Side-chain replacements in a nanobody against a LysR family regulator

The target was a LysR family transcriptional regulator from Pseudomonadota, possibly a single domain of it.

Target sequence: MESLLTAPLVEKLLKDEIDVLISVDPMFNDDRWVRREIYRESFLVLSKDKIGNPCTIEDLQRLSITRPYISYGAGSQDKIVCDRFLRSLNVRPLETVTASSSYVITGLVHELNGWALLTPTNALSGKTFLDNLQWAPLPEGKQLLRSTWVVGDSFNREQQVDLVCKLAQEALKDKFAPHIKNFAPGLANYIEIVSQD

Starting nanobody: QVQLQESGGGLVQSGGSLRLSCAASRNLFDYAAMGWYRQAPGNQRELVASIDLADSTKYVDSVKGRFTISRDIAENTVYLQMNSLNPEDTAVYYCKGVAPGNSRNNDYWGKGTQVTVSS

Predicted starting complex, target first:
């Protein structure tokens, strides 16, 4: 399941043109919005060079000075979050290459002998290259998570938000997760579908 | 058990300044967004300011230009700098975070800190 968050979609929700939104933005204001977490992903390190499993801070420091960091372009929320995360670890890439999509990022990691931070679902877009790359979770105790939410107007959409969340989680459990386990078995471990109780 | 702890409230004269702190027991990168609410006696709790992981900030109109939300990742703390305070800012201020949790509760609230602005 892909994130649907864009500024145009948020504007349509505010204008009451769509009933609910699936998004990485939880829409913080409780006075206006109700939200439910569908699933969460852990960011992974993707690298052509060997890395530990989990990746170590020493691995990230080495990669940052010896290999190009492949990133989304300016304006991407994932770029902003990943850049701040790396800075918090005192990891500063000497060379950064920007790319237009997760598929291109994965390809450039392969072709340029580089590295990247991607969610499992984003890494899967480049499955063609992924079999020839190393990937690992971020260093122990240094996780970066991304949740996907169903959001709707708190005044009149709570039951619809609950229903859409339940249906999305059922589809992820019954159809999507088994497919990913067969297609890219290790990546499914870093996608967590939230328990309903 | 408490994941968010506010501090820095108190009594201040009109026109004064105060800085609230919200210390998290967990890594701030766990929170998709964090922010401040306030509640005056007899009123509904209202959003004051919020900040997301990309440091995008939002403010209610009544505090724009006077309040600044910020965070310090290394200290696991979110701040609310409140300048040019007036008596209408008197309220209990609550820190809130939205983060991965169980299926029904992703909202984590502090216990609140009292801010009182005298004439």
């Amino acid at each position: 399941m892909e994130s649907l968050l864009t500024a145009p979609l948020v504007e349509k929700l505010l204008k009451d043109e769509i009933d609910v939104l699936i998004s990485v933005d939880p829409m913080f204001n409780d006075d206006r919005w109700v939200r439910r977490e569908i699933y969460r992903e852990s960011f992974l390190v993707l690298s052509k060079d060997k890395i530990g499993n989990p990746c170590t801070i020493e691995d990230l420091q080495r990669l940052s000075i010896t290999r190009p960091y492949i990133s989304y372009g300016a304006g991407s929320q994932d770029k902003i979050v990943c850049d701040r995360f790396l800075r918090s670890l005192n990891v500063r890439p000497l060379e950064t290459v920007t790319a237009s999509s997760s598929y291109v990022i994965t390809g450039l990691v392969h072709e340029l002998n580089g590295w990247a931070l991607l969610t499992p679902t984003n890494a899967l877009s480049g499955k063609t290259f992924l079999d020839n790359l190393q990937w690992a979770p971020l260093p122990e105790g240094k996780q970066l998570l991304r949740s996907t939410w169903v959001v709707g107007d708190s005044f009149n959409r709570e039951q619809q938000v609950d229903l859409v969340c339940k249906l999305a989680q059922e589809a992820l459990k019954d159809k999507f997760a088994p497919h990913i386990k067969n297609f890219a078995p290790g990546l499914a471990n870093y996608i967590e579908i939230v328990s309903q109780d | 058990q408490v994941q968010l702890q506010e501090s820095g409230g108190g009594l201040v004269q009109s026109g004064g300044s105060l800085r609230l702190s919200c210390a998290a027991s967990r890594n701030l990168f766990d929170y998709a967004a964090m922010g401040w609410y306030r509640q005056a006696p007899g009123n509904q709790r209202e959003l004051v300011a919020s900040i997301d992981l990309a440091d995008s900030t939002k403010y209610v109109d009544s505090v724009k230009g006077r309040f600044t939300i910020s965070r310090d990742i290394a200290e696991n703390t979110v701040y609310l700098q409140m300048n040019s305070l007036n008596p209408e800012d008197t309220a209990v201020y609550y820190c809130k975070g939205v983060a991965p949790g169980n299926s029904r509760n992703n909202d984590y609230w502090g216990k609140g800190t009292q801010v009182t602005v005298s004439s």

Both chains are numbered sequentially, without antibody numbering conventions. All structures and binding outcomes were computed, and none was measured.

The target's site combined a loop bearing P26, F28 and D30, a helix bearing I80, V81 and R84, and strands bearing R35, E37, R40, L145 and W149. Binder A33, Y37, L47, S50, K96 and V98 surrounded target F28, while binder F29 and CDR2 met the helix and CDR3 crossed the strands. The starting nanobody was the first working design, the best so far on which each variant was built.

Variant 1. With P to G at position 100 in CDR3, the variant and the working design were predicted to bind about the same. Proline had rested against target R40 and L145, whereas glycine only grazed the strands. Binder N106 also lost its hydrogen bond to target E37. The proline ring apparently contributed little, but the replacement was not kept.

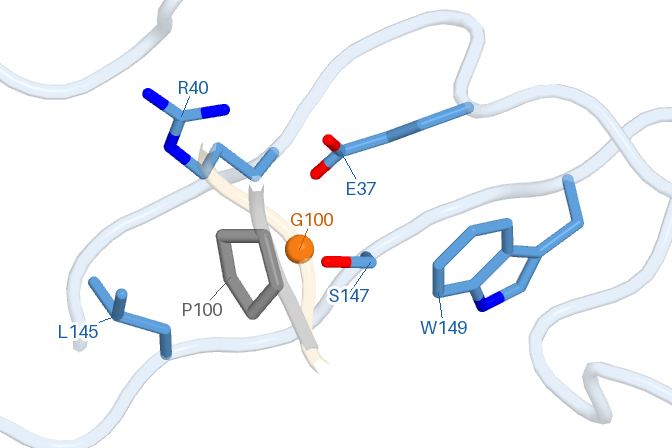
P to G at position 100 near target R40 and L145, with the old side chain gray, the new one orange and target residues blue. Here and below, any dashes link polar atoms that lie close in one sampled model; the text follows the consensus of the predictions, so the two can differ.

Variant 2. CDR3 received P to R at position 100, G to M at 101 and S to G at 103. Next to the working design, this variant was predicted to bind far worse. Originally, G101 had hydrogen-bonded through its backbone to target E37 and R40, and S103 to target S195. No reliable binding arrangement emerged, leaving the responsible replacement unknown.

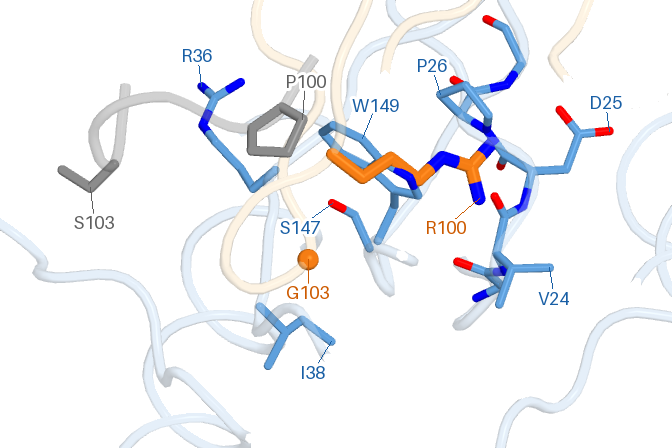
P to R at position 100 and S to G at 103, laid onto the earlier pose, near target P26, R36 and W149.

Variant 3. For A to R at position 32 and G to H at 35 in CDR1, with A to L at 54 in CDR2, predicted binding was far lower. The small originals had sat by target P26, F28 and I80, respectively. The complex could not be modelled with confidence, perhaps because the larger side chains lacked room.

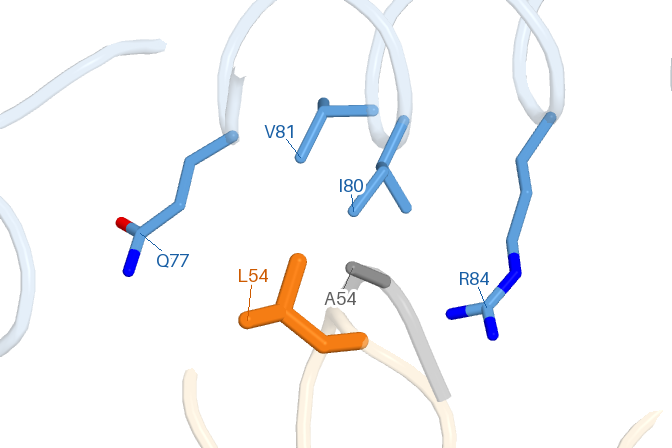
A to L at position 54 beside target Q77, I80, V81 and R84.

Variant 4. Combining A to Y at position 32 and A to L at 33 in CDR1 with D to E at 55 in CDR2 gave much weaker predicted binding. The alanines had touched target P26 and F28, and D55 had formed a salt bridge with target R84. Glutamate preserved the charge, but all three side chains grew, and no dependable pose resulted.

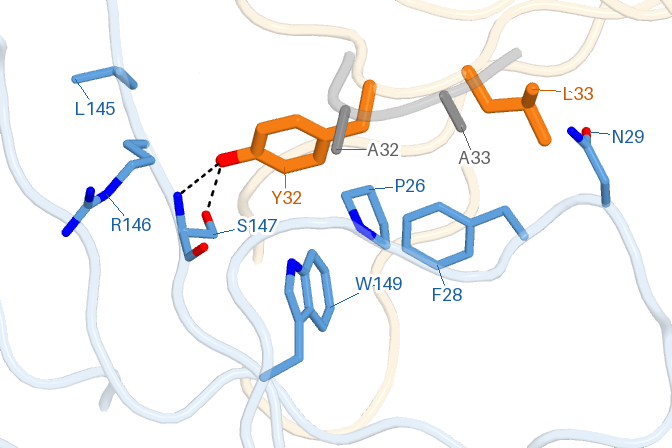
A to Y at position 32 and A to L at 33 near target P26, F28 and W149.

Variant 5. This variant carried M to R at position 34 in CDR1, with R to K at 104 and N to Y at 106 in CDR3, and was expected to bind far worse than the working design. M34 had skimmed target F28, R104 had paired with target D197, and N106 had hydrogen-bonded to target E37 beside W149. Position 34 usually faces a nanobody's core, where a charge is costly, but the uncertain model established no cause.

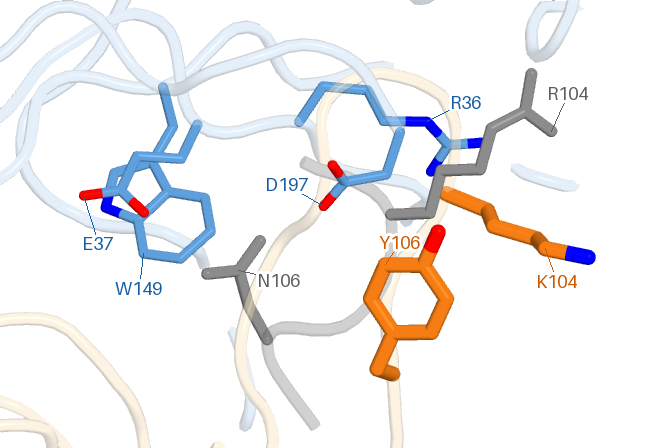
R to K at position 104 and N to Y at 106 near target E37, W149 and D197.

Variant 6. For A to L at position 33 alone, computed binding was far lower. Alanine's methyl group had lain against target F28, and with leucine no credible pose was found. The space around that ring was probably too tight for a larger group, even a hydrophobic one. This replacement could by itself have accounted for variant 4.

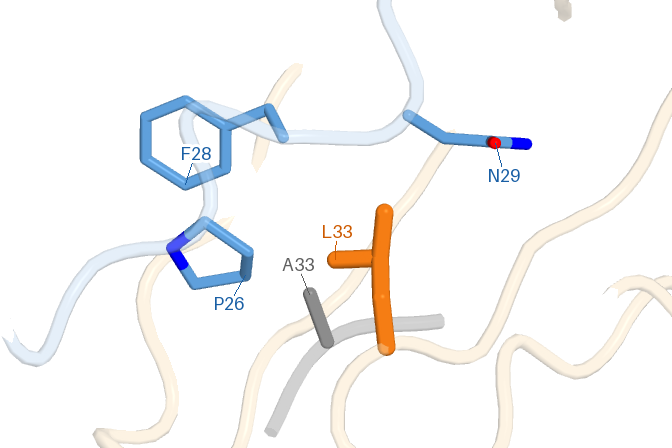
A to L at position 33 beside target P26, F28 and N29.

Variant 7. With F to L at position 29 in CDR1, plus K to R at 96 and S to R at 103 in CDR3, the variant was predicted to bind much more weakly. Binder F29 had nestled against target R84, F85, S88 and L144, while K96 had touched target F28 and paired with target D30. Two replacements were chemically conservative, yet together the three left the nanobody without a convincing placement.

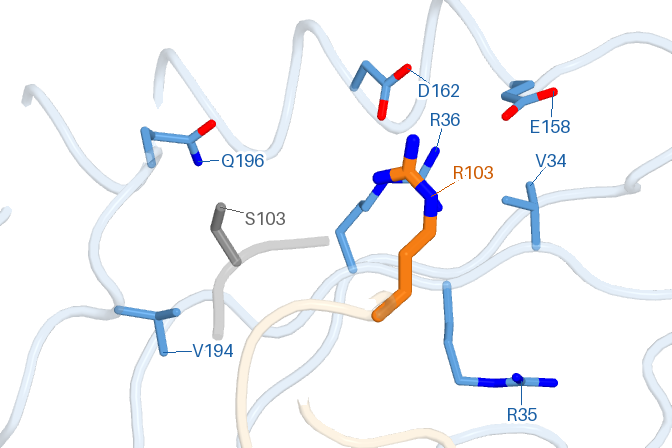
S to R at position 103, laid onto the earlier pose, near target R35, R36 and D162.

Variant 8. Next to the working design, the variant with only G to R at position 35 was predicted to bind far worse. Glycine had just brushed target F28, and arginine yielded no trustworthy complex. Taken with the histidine in variant 3, this suggested that the position had little room for a bulky side chain.

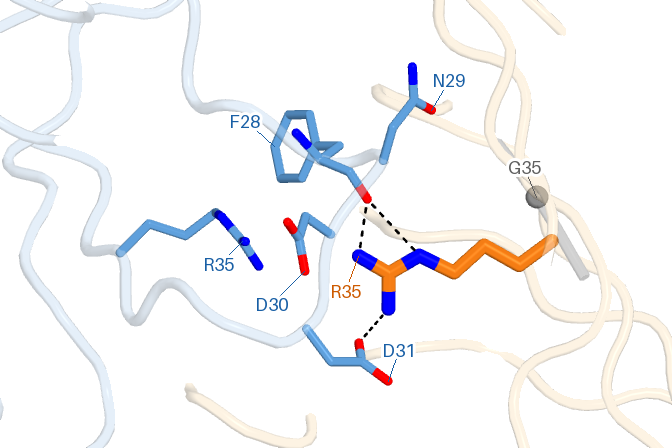
G to R at position 35 near target F28, D30 and R35.

Variant 9. For P to F at position 100, predicted binding was higher. Phenylalanine gave up proline's contact with target R40 and lay along target L145, R146 and S147, while the backbone of binder A54 gained a hydrogen bond to target R84. A broad nonpolar ring plausibly covered this strand better than proline or glycine, outweighing contacts lost elsewhere. This became the working design.

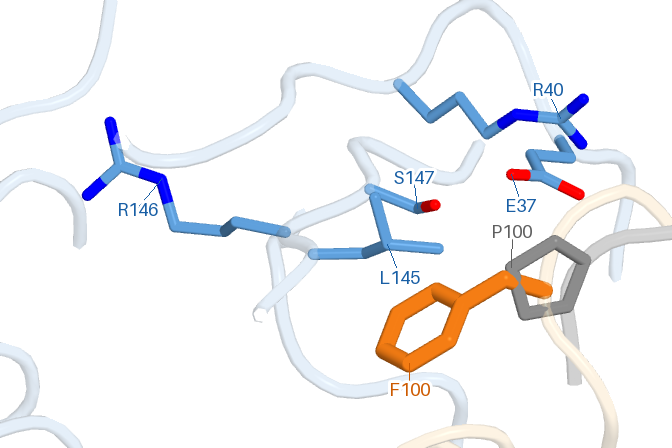
P to F at position 100 beside target R40, L145, R146 and S147.

Variant 10. With M to V at position 34, A to W at 54 and G to R at 101, the variant was predicted to bind much more weakly than the working design. A54 had sat against target I80, and G101's backbone had bonded to target E37. No firm pose emerged. As in variant 3, bulk at 54 may have crowded the helix, but it was not tested alone.

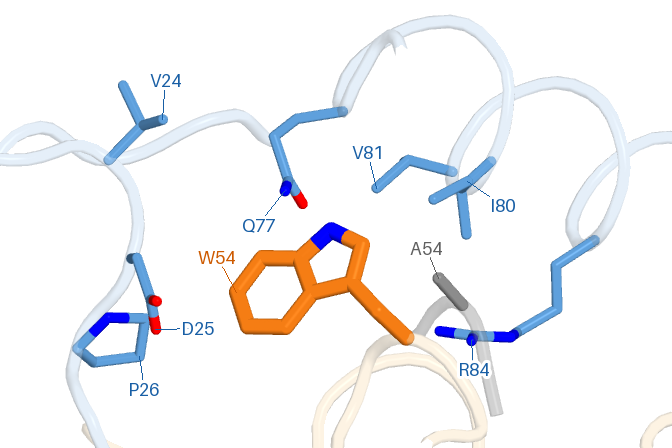
A to W at position 54 near target Q77, I80, V81 and R84.

Variant 11. The variant combining M to V at position 34 with R to K at 104 and D to T at 107 in CDR3 was expected to bind far worse. In the working design, R104 lay against target R36 and paired with target D162, while D107 paired with target R35. Threonine could not preserve that salt bridge, although the model was too unreliable to assign blame.

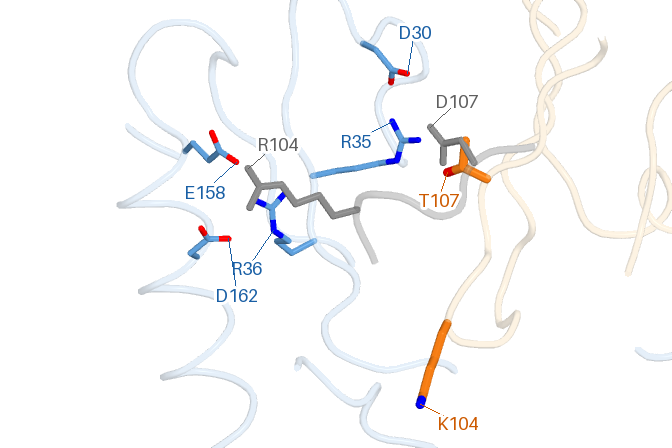
R to K at position 104 and D to T at 107, laid onto the earlier pose, near target R35, R36 and D162.

Variant 12. For L to I at position 53 in CDR2, with V to L at 98 and G to T at 101 in CDR3, predicted binding was higher. L98 kept valine's contacts with target F28, R35 and W149 and also reached P26, plausibly filling a largely hydrophobic hollow. I53 met target V81 more lightly than leucine had, and the backbone hydrogen bond at 101 moved from target E37 to R40. Binder F100 drew away from target R146 and S147. No replacement could be credited alone, and all three entered the working design.

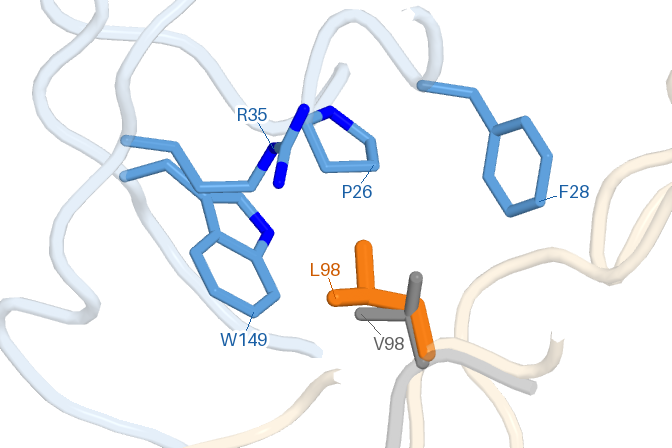
V to L at position 98 among target P26, F28, R35 and W149.

Variant 13. With T to Q at position 101, the variant was predicted to bind more weakly than the working design. The backbone hydrogen bond to target R40 survived, and binder F100 regained target S147, but binder N106 lost its bond to target E37. That same loss had been tolerated in variant 1, so the contacts did not fully explain the decline. Threonine stayed.

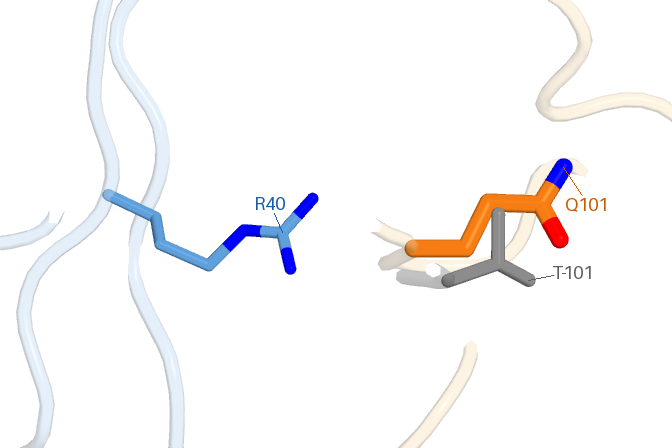
T to Q at position 101 beside target R40.

Variant 14. Next to the working design, the variant with A to V at position 32, D to Q at 55 and R to W at 104 was predicted to bind far worse. A32 had lightly touched target W149, and R104 had rested against target Q196. Glutamine removed the charge that paired with target R84, one possible reason why no well-defined complex appeared.

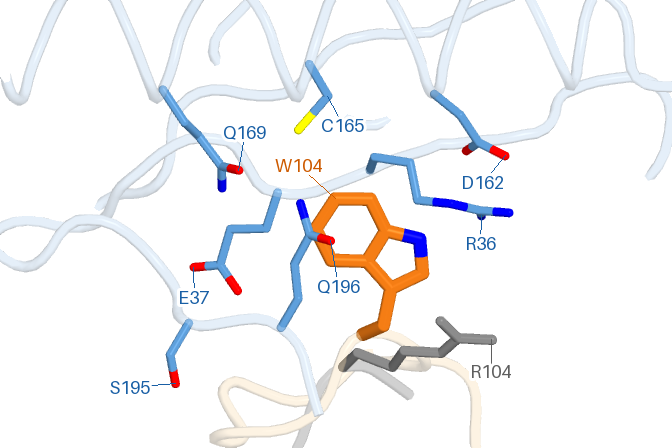
R to W at position 104 near target R36, D162 and Q196.

Variant 15. For F to N at position 29, D to G at 55 and F to R at 100, computed binding was far lower. The nanobody shifted on the target. Position 29 left target R84, F85 and L144 for R40 and L145, and G55 offered R84 a backbone hydrogen bond in place of the salt bridge. R100 left L145 and paired with target E37 and E192, though close to the like-charged R40. The new salt bridges apparently could not make up for the lost aromatic contacts and charge pair.

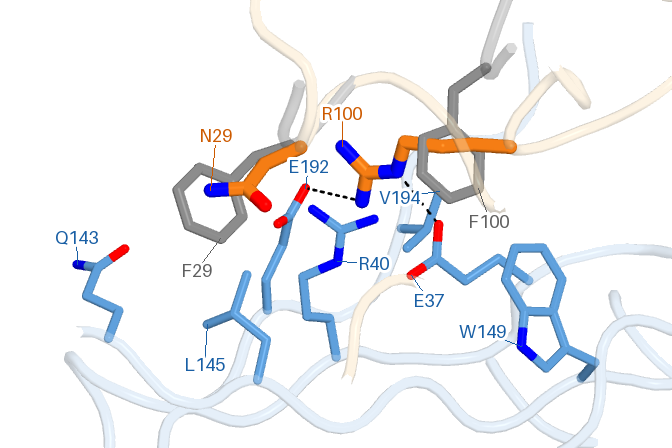
F to R at position 100 and F to N at 29, with the old binder laid onto the new pose, near target E37, R40, L145 and E192.

Variant 16. With K to H at position 96, L to W at 98 and T to D at 101, the variant was expected to bind much more weakly. Histidine, shorter and mostly neutral, was a poor substitute for lysine opposite target D30, and tryptophan may have overfilled the hollow by target F28 and W149. Both explanations stayed tentative, since no pose could be trusted.

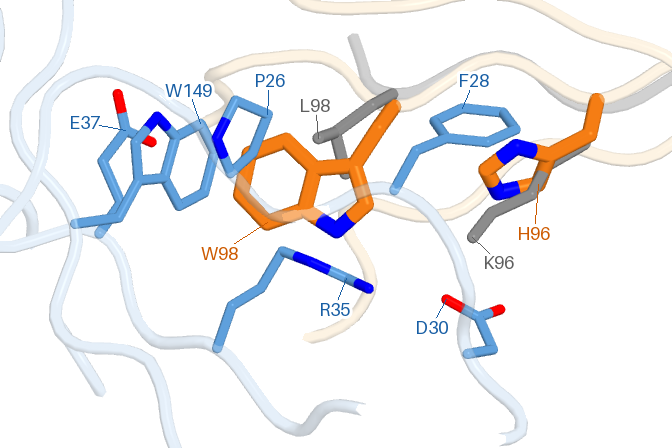
L to W at position 98 and K to H at 96, laid onto the earlier pose, near target F28, D30 and W149.

Variant 17. The variant with D to Q at position 30 in CDR1, R to Y at 104 and N to H at 106 was predicted to bind far worse than the working design. Binder D30 had hydrogen-bonded to target Q143, R104 had touched target Q196, and N106 had bonded to target E37. All the new side chains could also form hydrogen bonds, but the docking was too uncertain to show what went missing.

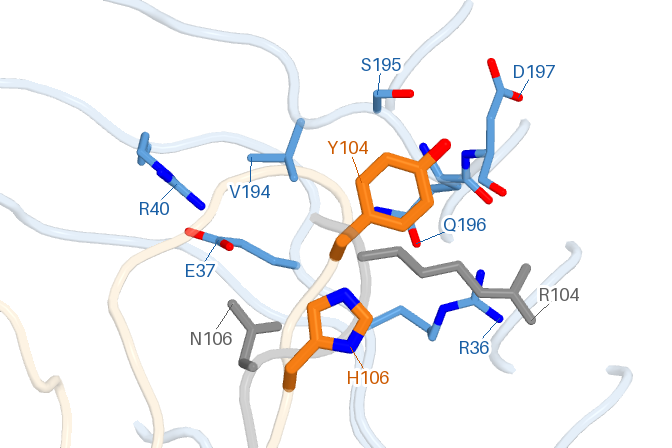
R to Y at position 104 and N to H at 106, laid onto the earlier pose, near target R36, E37 and Q196.

Variant 18. For S to A at position 50 and I to P at 53 in CDR2, with L to Y at 98, predicted binding was far lower. S50 and L98 had both touched target F28, while I53 had grazed target V81. Proline might have distorted CDR2, or tyrosine might have crowded the hollow; without a secure pose, these could not be told apart.

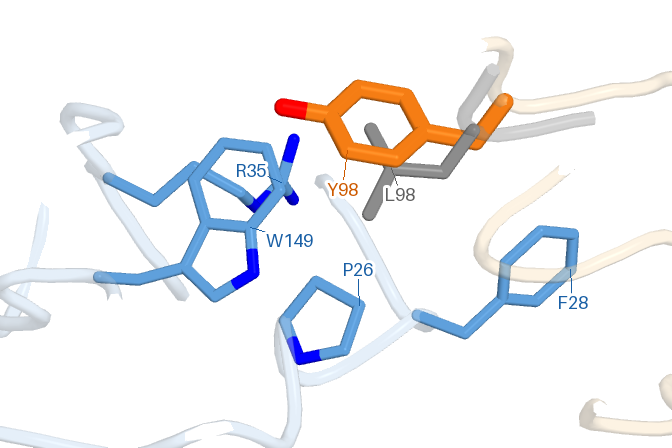
L to Y at position 98 among target P26, F28, R35 and W149.

The best design overall was variant 12, carrying I53, L98, F100 and T101. It was predicted to bind better than the starting nanobody, with moderate confidence in the modelled interface.

Final sequence: QVQLQESGGGLVQSGGSLRLSCAASRNLFDYAAMGWYRQAPGNQRELVASIDIADSTKYVDSVKGRFTISRDIAENTVYLQMNSLNPEDTAVYYCKGLAFTNSRNNDYWGKGTQVTVSS

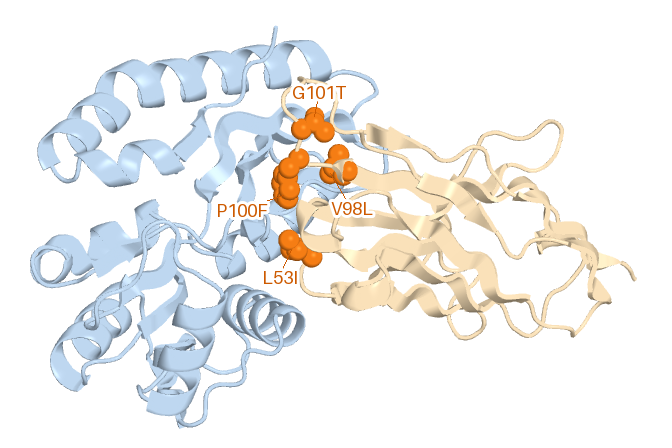
The whole final complex, with the target pale blue, the binder pale orange and side chains that differ from the start as orange spheres.

The predictions favored a close fit around target F28, with small residues at binder positions 33 and 35 alongside Y37, L47, S50 and K96. They also favored phenylalanine at 100, near target L145, and threonine over glutamine at 101. Leucine at 98 suited the hollow between target P26, F28 and W149, though it was only tested with other replacements.

The best model retained binder F29 against target F85 and L144, A54 against target I80, and N106 bonded to target E37. Its salt bridges joined binder D55, K58, K96 and D107 to target R84, D25, D30 and R35, respectively. The predictions argued most directly against bulk at 33 and 35. Evidence from combined replacements also cautioned against enlarging 32 or 54, placing large aromatics at 98, or trading the aromatic rings at 29 and 100 for polar or charged groups.